# A minibinder against acyl-coenzyme A thioesterase 13

The surface in question, on acyl-coenzyme A thioesterase 13 from Tylenchomorpha, consists of an N-terminal helix, the segment just after it, and a neighbouring helix end and loop from further along the chain. A 71-residue minibinder covers it, mainly with its first and third helices.

Target sequence: MSTNKYLNTIKDLYKVYAISKNFQRCAEKCRVVEVEEGRVKVEMEVEEKHTNPFGTLHGGMTATLVDIVTTTALMATPQGKAGVTVDLTVSYLAPARIGETILIDAWVTKLGRTLSYTSADVYRKVDNTKIATALHTKAFPIMKN

Starting binder: SGLMNILYYINMLRMKVENGMGPSKKDYKKLIKKIDKKIDADKEDDDENTEKMKKILRRMLKRLEEDVENN

Computed backbone of the complex, before any changes:
């Protein structure tokens, strides 16, 4: 068994996101830092297009990145399913500004048959200040033959 | 969105193969052929990014095929 069995597949997801026509393109500037079963860490430099009018990381952008990264953490499990969002909660703790690199660290807290629970923390890379913390609950649609 | 559905399906299949799960090798080969045809059949928006996405998907599919053969 390769120690990287999830890494290459998750990196491929982010490569596709970076050139997609849909909302996943919001992750185009993310770089995969670490992947383990049920855990994905990415980093992104905050650019002007990611900011609100005051030059800080837009809260909506943070929520979008959390949504994407926690979903890829869920996809980095033996079931490999993305699911659909039931609930996404983000608590904003500190700003991030243009030129700063953020780390988005996401993991699966519980993988159930019908529901899965994921979490994420967002940090400013230079000093590890927590910018946000989040919970993301996903459901697996039932497919009939 | 069709190519994105294919991406997520390949990811799911790859994870199952890597963990010794899912249908028979014969069934995986059938699924891989269907996916390959679906990638080729996507003719909407023949722009540069669509072609790059198809190339990435074909590479992922080739890796899946190799993993199926070697398990």
């Amino acid at each position: 068994m390769s120690t990287n069995k999830y890494l290459n597949t998750i990196k491929d997801l982010y490569k596709v996101y970076a050139i997609s026509k849909n909302f996943q393109r919001c992750a185009e500037k993310c770089r995969v830092v670490e992947v383990e079963e049920g855990r994905v860490k990415v980093e992104m430099e905050v650019e002007e297009k990611h900011t609100n009018p005051f030059g800080t990381l837009h809260g909506g952008m943070t929520a979008t990145l959390v949504d994407i990264v926690t979903t890829t953490a869920l996809m980095a499990t033996p079931q490999g399913k993305a699911g659909v969002t039931v609930d996404l909660t983000v608590s904003y703790l500190a700003p991030a500004r243009i030129g700063e690199t953020i780390l988005i660290d996401a993991w699966v807290t519980k993988l159930g048959r019908t529901l899965s629970y994921t979490s994420a923390d967002v940090y400013r890379k230079v000093d590890n200040t927590k910018i946000a913390t989040a919970l993301h609950t996903k459901a697996f649609p039932i497919m009939k033959n | 969105s069709g190519l994105m559905n294919i991406l997520y399906y390949i990811n799911m299949l790859r994870m199952k193969v890597e963990n010794g799960m899912g249908p028979s090798k014969k069934d995986y080969k059938k699924l891989i052929k269907k996916i390959d045809k679906k990638i080729d059949a996507d003719k909407e928006d023949d722009d540069e990014n669509t072609e790059k996405m198809k190339k990435i998907l074909r590479r992922m599919l080739k890796r899946l095929e190799e993993d199926v053969e070697n398990n």

All structures and outcomes here come from computation, and none has been measured at the bench. Each mutant is made from, and compared with, the working design, meaning the best one so far.

## The helical face and its adjoining loop

We begin with Arg14→Lys/Arg63→Trp. Binder Arg14, in helix 1, grazes target Thr9, while Arg63, in helix 3, forms a salt bridge with target Asp12. When both substitutions are applied, contact with the target should persist essentially unchanged, and neither is kept. Lys14 rests on target Thr9 and Trp63 on target Asn8, so new packing may offset the lost bridge.

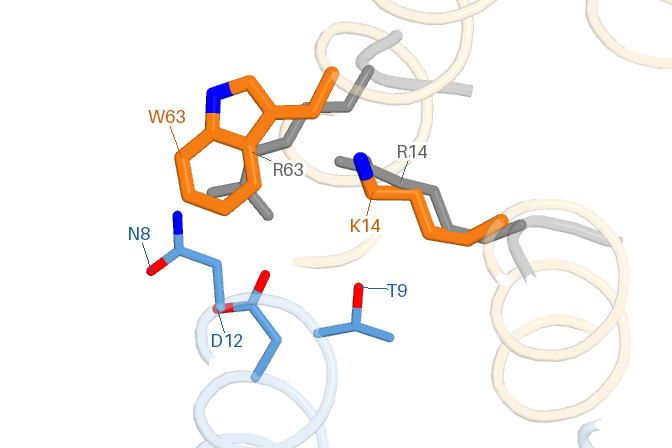
Arg14→Lys/Arg63→Trp beside target Asn8, Thr9 and Asp12, with old side chains gray, new ones orange and target residues blue. In every panel, a dashed line is a polar contact in that particular model; the discussion ignores those that don't recur across predictions.

Met53→Leu/Ile56→Val alters helix 3, where Met53 lies against target Val16 and Ser20, and Ile56 against target Lys15 and Val16. With this pair in place, the binder is predicted to underperform the working design. The mutant cannot be placed reliably on the target, so we have no contacts to interpret and cannot blame either substitution alone.

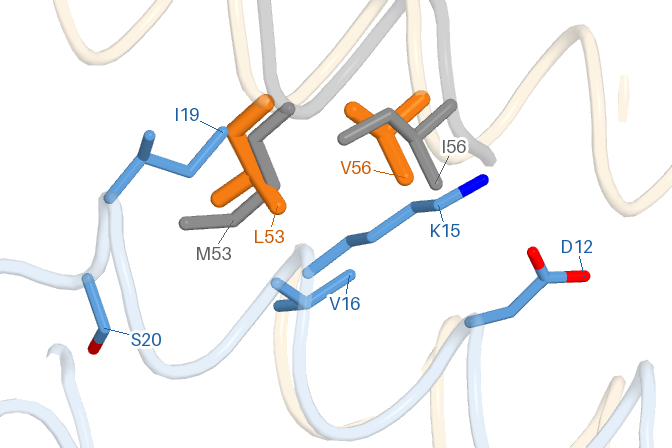
Met53→Leu/Ile56→Val with target Lys15, Val16 and Ser20.

Met12→His/Met21→Ser changes two peripheral binder residues: Met12 in helix 1 brushes target Gln79, Gly80 and Lys81, and Met21 in the following loop brushes target Pro78. Due to these substitutions, the modelled interaction is undermined, and they are dropped. Again the binding geometry is uncertain, and such faint original contacts do not explain the loss.

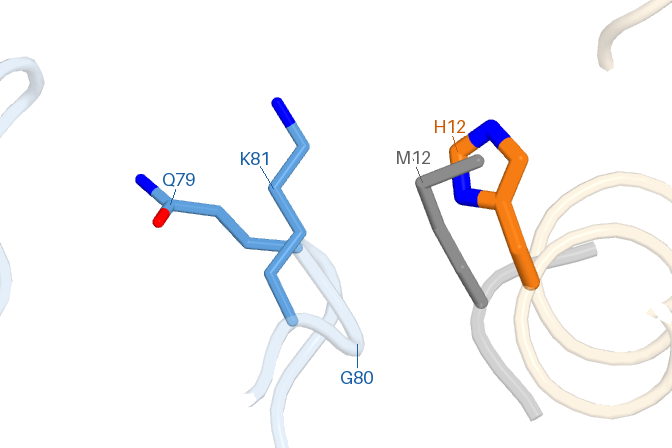
Met12→His near target Gln79, Gly80 and Lys81.

## The start of the target helix

Glu18→Lys reverses the charge of a helix 1 residue that leans on target Lys5. When it is applied, contact with the target should strengthen, and this mutant becomes the working design. Lys18 still leans on Lys5, so simple charge pairing cannot be the explanation. The benefit may lie in small shifts elsewhere: binder Arg14 gains a salt bridge to target Asp12, binder Ile56 reaches target Ile19, and binder Asn11 trades target Thr9 for Leu13.

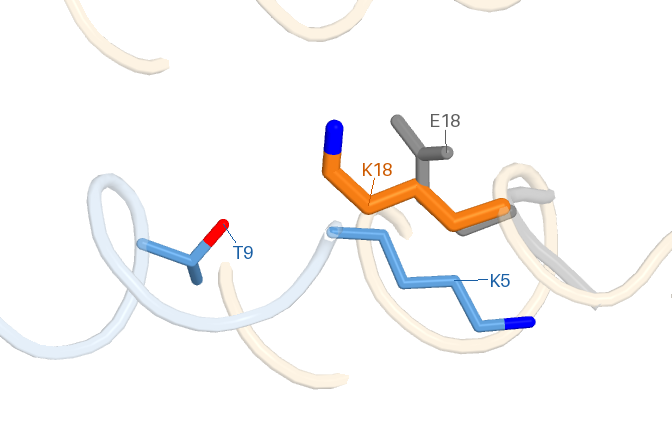
Glu18→Lys with target Lys5 and Thr9.

Arg14→Leu replaces an arginine that now packs against and hydrogen-bonds to target Thr9, besides bridging to Asp12. With leucine in place, the binder is expected to outperform the working design, and the substitution is carried forward. Leu14 retains only the packing on Thr9. Binder Ile56 exchanges target Ile19 for Asp12, and binder Asn11 loses target Leu13. Threonine offers a methyl group as well as a hydroxyl, and a compact nonpolar neighbour may cover it without the cost of desolvating a charge.

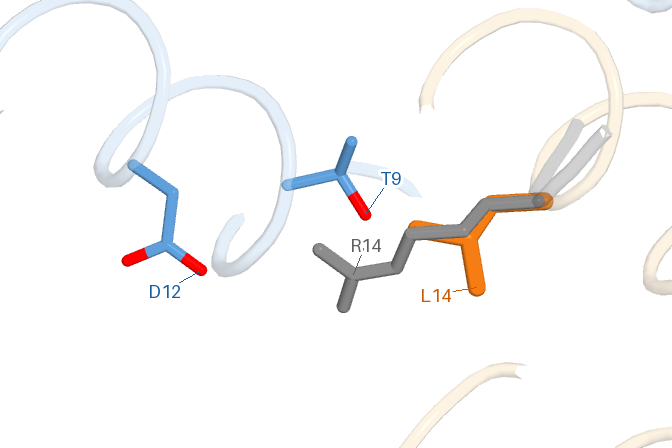
Arg14→Leu with target Thr9 and Asp12.

## Along binder helix 3

Arg59→Lys concerns a residue that pairs with target Asp12 while sitting near the like charge of target Lys15. The computed interaction is largely undisturbed by the swap, so arginine stays. Lysine reproduces both the attraction and the potential repulsion, which probably explains the tie.

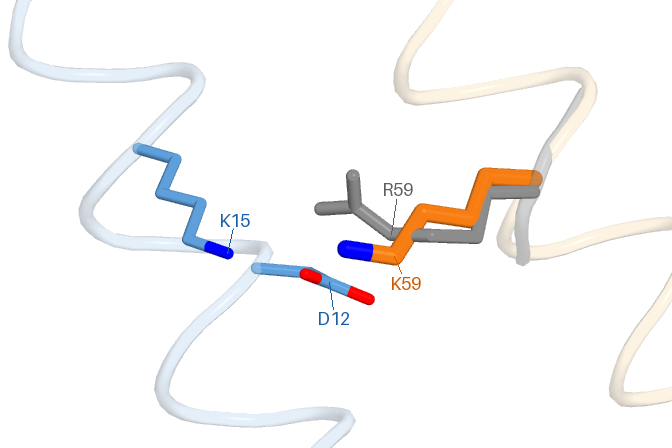
Arg59→Lys with target Asp12 and Lys15.

Asn49→Asp puts a charge on a side chain lying against target Ile19. When it is applied, binding should remain about the same, and it is not adopted. Asp49 keeps that contact and adds a salt bridge to target Arg25, which perhaps only repays the water the two charges give up.

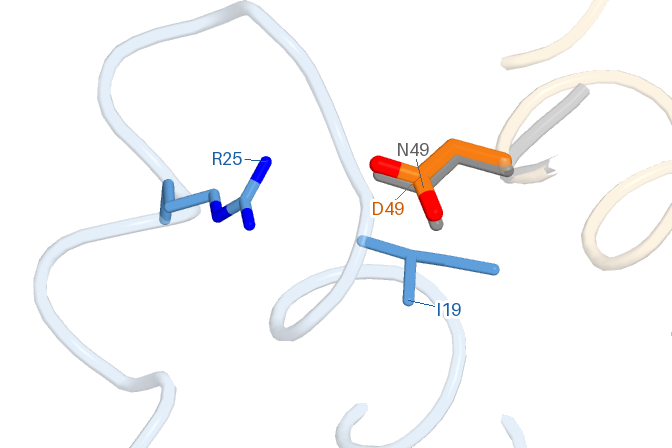
Asn49→Asp with target Ile19 and Arg25.

Ile56→Met lengthens the residue seated on target Asp12, Lys15 and Val16. With methionine there, the binder is predicted to fall behind the working design. Met56 keeps Lys15 and Val16 but leaves Asp12 for target Ile19, and binder Asn11 regains target Leu13. The shorter, branched isoleucine plausibly fits this seat better and has less flexibility to lose.

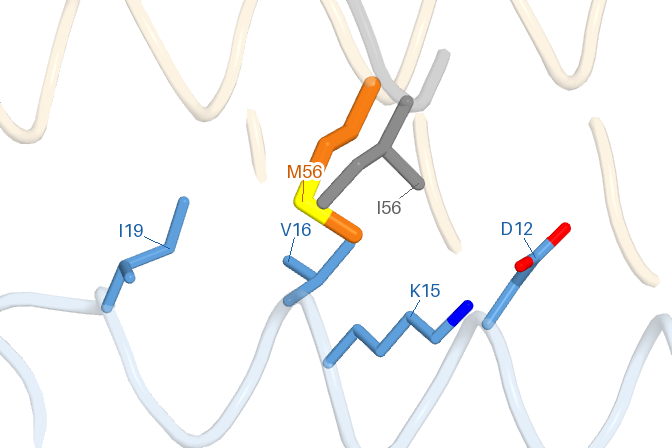
Ile56→Met with target Asp12, Lys15, Val16 and Ile19.

## The two ends of binder helix 1

Met4→Thr shortens the side chain that meets target Tyr17. Due to this substitution, the predicted interaction is undermined, and methionine stays. Thr4 hydrogen-bonds to target Asn22, apparently a poor exchange for nonpolar contact with the tyrosine ring.

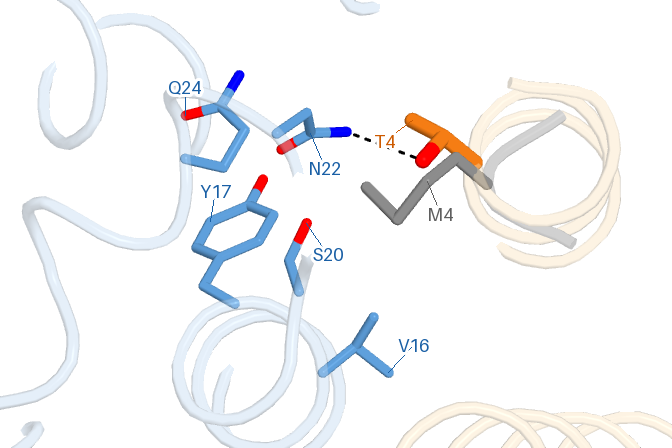
Met4→Thr with target Val16, Tyr17 and Asn22.

Lys16→Gly removes a binder side chain that only skims target Pro78 and Gln79. When it is applied, contact should hold much as before, leaving the working design as it is. Gly16 still skims Pro78, and the lysine seems to contribute little.

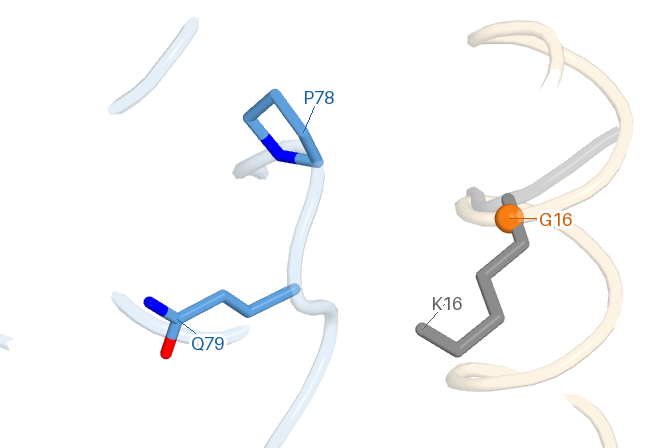
Lys16→Gly near target Pro78 and Gln79.

Asn5→Pro/Arg59→Lys combines a position lacking any steady target contact with the arginine beside target Asp12 and Lys15. With both in place, the binder is expected to roughly match the working design, and neither is retained. Pro5 likewise finds no lasting partner, and Lys59 keeps the same charged neighbours. Proline is probably tolerated because it falls so early in the helix.

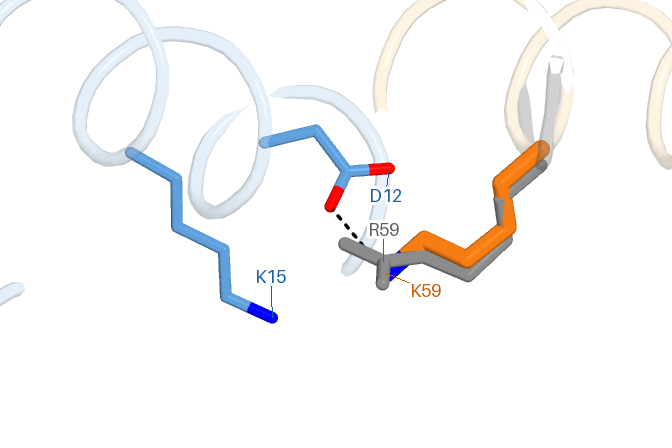
Arg59→Lys, from the double mutant, with target Asp12 and Lys15.

Met4→Phe puts a ring in place of the methionine on target Tyr17. The modelled interaction is essentially undisturbed, so Met4 remains. Phe4 spreads across target Val16, Tyr17, Ser20, Asn22 and Gln24, and binder Met21 settles on target Pro78. Taken with the threonine result, this suggests that position 4 needs enough hydrophobic bulk to reach Tyr17, and that wider coverage adds little.

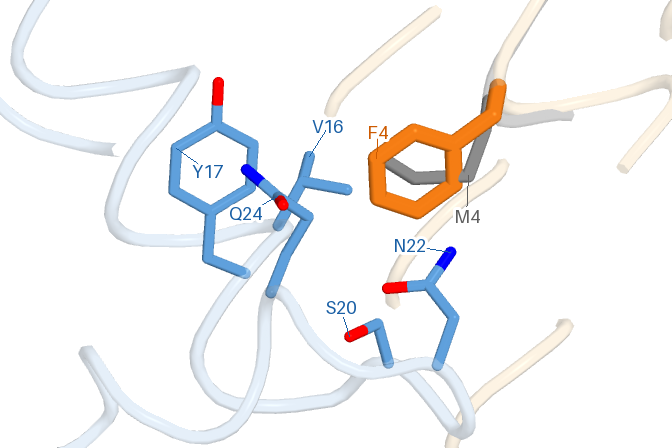
Met4→Phe with target Val16, Tyr17, Ser20, Asn22 and Gln24.

## Around target Met75 and the flanking surfaces

Next comes Asn11→His/Asp27→Lys. Binder Asn11, midway along helix 1, touches target Thr9 and Met75 and hydrogen-bonds to the target backbone at Met75 and Gly80; Asp27, in binder helix 2, makes no steady contact. When the pair is applied, binding should strengthen, and both enter the working design. His11 lies against target Leu13, Met75 and Gly80, keeping the backbone bond to Met75, and binder Tyr8 gains Leu13. Lys27 stays off the interface. The ring may fill this site better while still hydrogen-bonding, though no mutant separates its effect from the charge reversal.

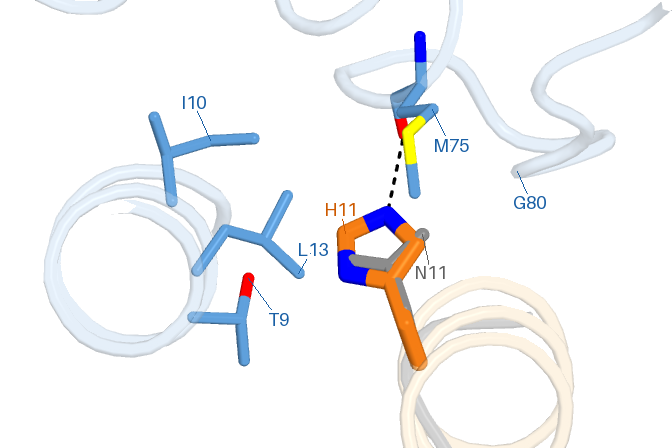
Asn11→His with target Thr9, Leu13, Met75 and Gly80.

Arg59→Lys returns on this new background, where the arginine still bridges to target Asp12 near Lys15. With lysine in place, the binder is computed to be about level with the working design, which keeps arginine. This time the bridge disappears while the like charge stays close, and binder Met15 loses target Pro78. That bridge therefore seems dispensable.

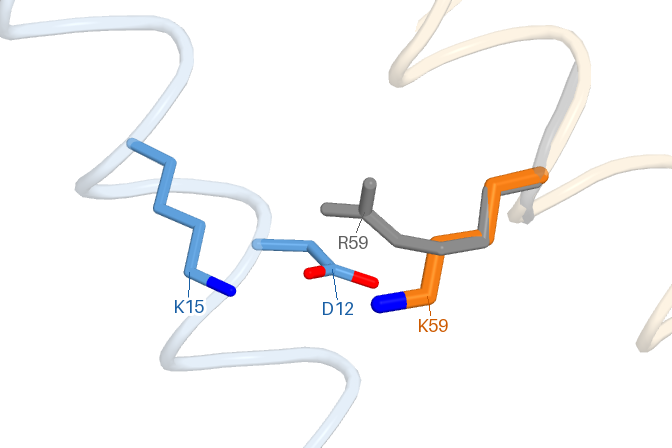
Arg59→Lys beside target Asp12 and Lys15.

Lys16→Gln neutralizes the binder residue that grazes target Pro78. The predicted interaction is little affected, and the substitution is left behind. Gln16 hydrogen-bonds to the backbone of target Gln79. Binder Met12 and Met21 pick up target Gly80 and Pro78 respectively, while binder Met15 loses Pro78, apparently an even trade.

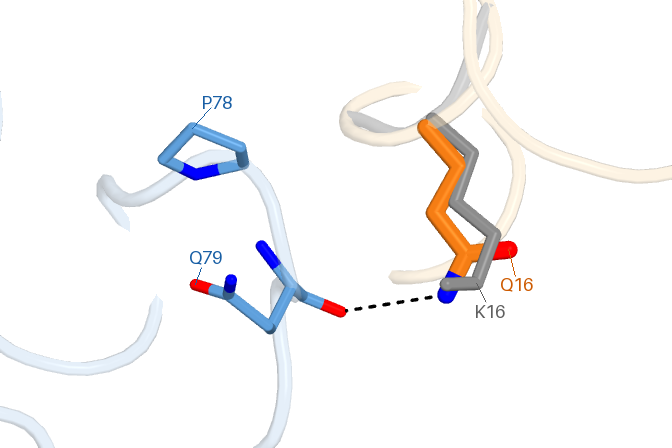
Lys16→Gln near target Pro78 and Gln79.

Tyr8→Phe/Asn19→Glu alters two polar groups on helix 1. Tyr8 nestles among target Leu13, Tyr17 and Met75 and hydrogen-bonds to Tyr17; Asn19 hydrogen-bonds to target Lys5 and Tyr6 and touches Pro78. When both are applied, contact should weaken, so they are discarded. Phe8 loses the hydrogen bond and Leu13, while Glu19 keeps Pro78 but swaps its hydrogen bonds for a salt bridge to Lys5. Among other shifts, binder Leu14 and Met15 let go of target Thr9 and Pro78 respectively. The lost hydrogen bonds are a likely cause, but we cannot apportion the effect.

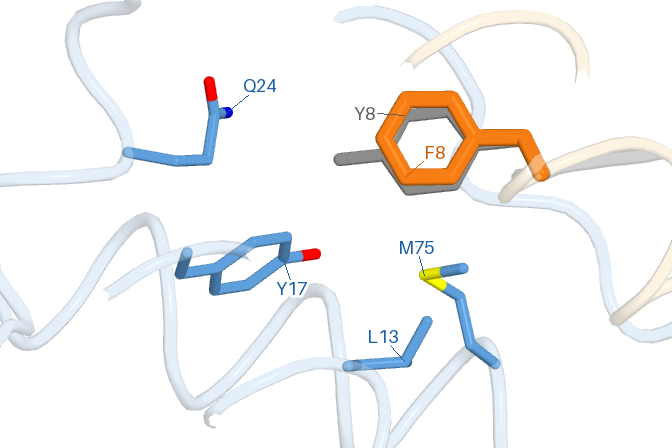
Tyr8→Phe with target Leu13, Tyr17, Gln24 and Met75.

Lys18→Gly/Ile56→Tyr removes the side chain resting on target Lys5 and enlarges the one on target Asp12, Lys15 and Val16. With these in place, the binder is predicted to underperform the working design by a wide margin. Gly18 hydrogen-bonds to Lys5 through its backbone, Tyr56 leaves Asp12 for target Ile19 as methionine did, and target Thr9 passes from binder Leu14 to His11. Glycine may loosen helix 1 and tyrosine may be too bulky; either or both could be responsible.

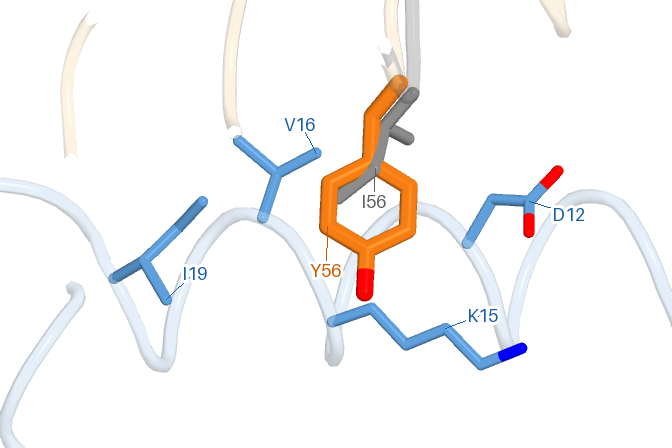
Ile56→Tyr with target Asp12, Lys15, Val16 and Ile19.

## The interface as a whole

The best design carries Asn11→His/Arg14→Leu/Glu18→Lys/Asp27→Lys. It is predicted to be far better than the starting binder, and its interface is modelled with confidence.

Final binder: SGLMNILYYIHMLLMKVKNGMGPSKKKYKKLIKKIDKKIDADKEDDDENTEKMKKILRRMLKRLEEDVENN

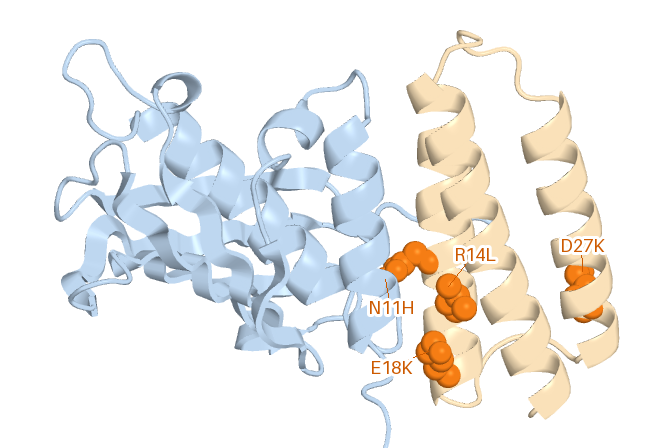
The final complex, with the target pale blue, the binder pale orange and side chains that differ from the start as orange spheres.

The predictions favor a largely nonpolar face on binder helix 1: methionine or phenylalanine at position 4 against target Tyr17, leucine at 14 against target Thr9, and probably histidine at 11 between target Leu13 and Met75. Binder Leu7 and Met15 complete this face but are untested. Binder Tyr8 and Asn19 supply hydrogen bonds and are best kept, on the evidence of their joint replacement. At position 18, lysine is preferred to glutamate for no clear local reason.

On helix 3, they favor isoleucine at 56, with Met53 beside it over target Val16; every mutant that changes position 56 fares worse, though only methionine is tested alone. Binder Asp45 and Asp47, both untested, pair with target Lys21, and binder Arg59 and Arg63 with target Asp12, yet gaining or losing a salt bridge is a poor guide to predicted binding here. The things to avoid are a small polar residue at 4, a longer or bulkier one at 56, and giving up close packing merely to gain a polar contact.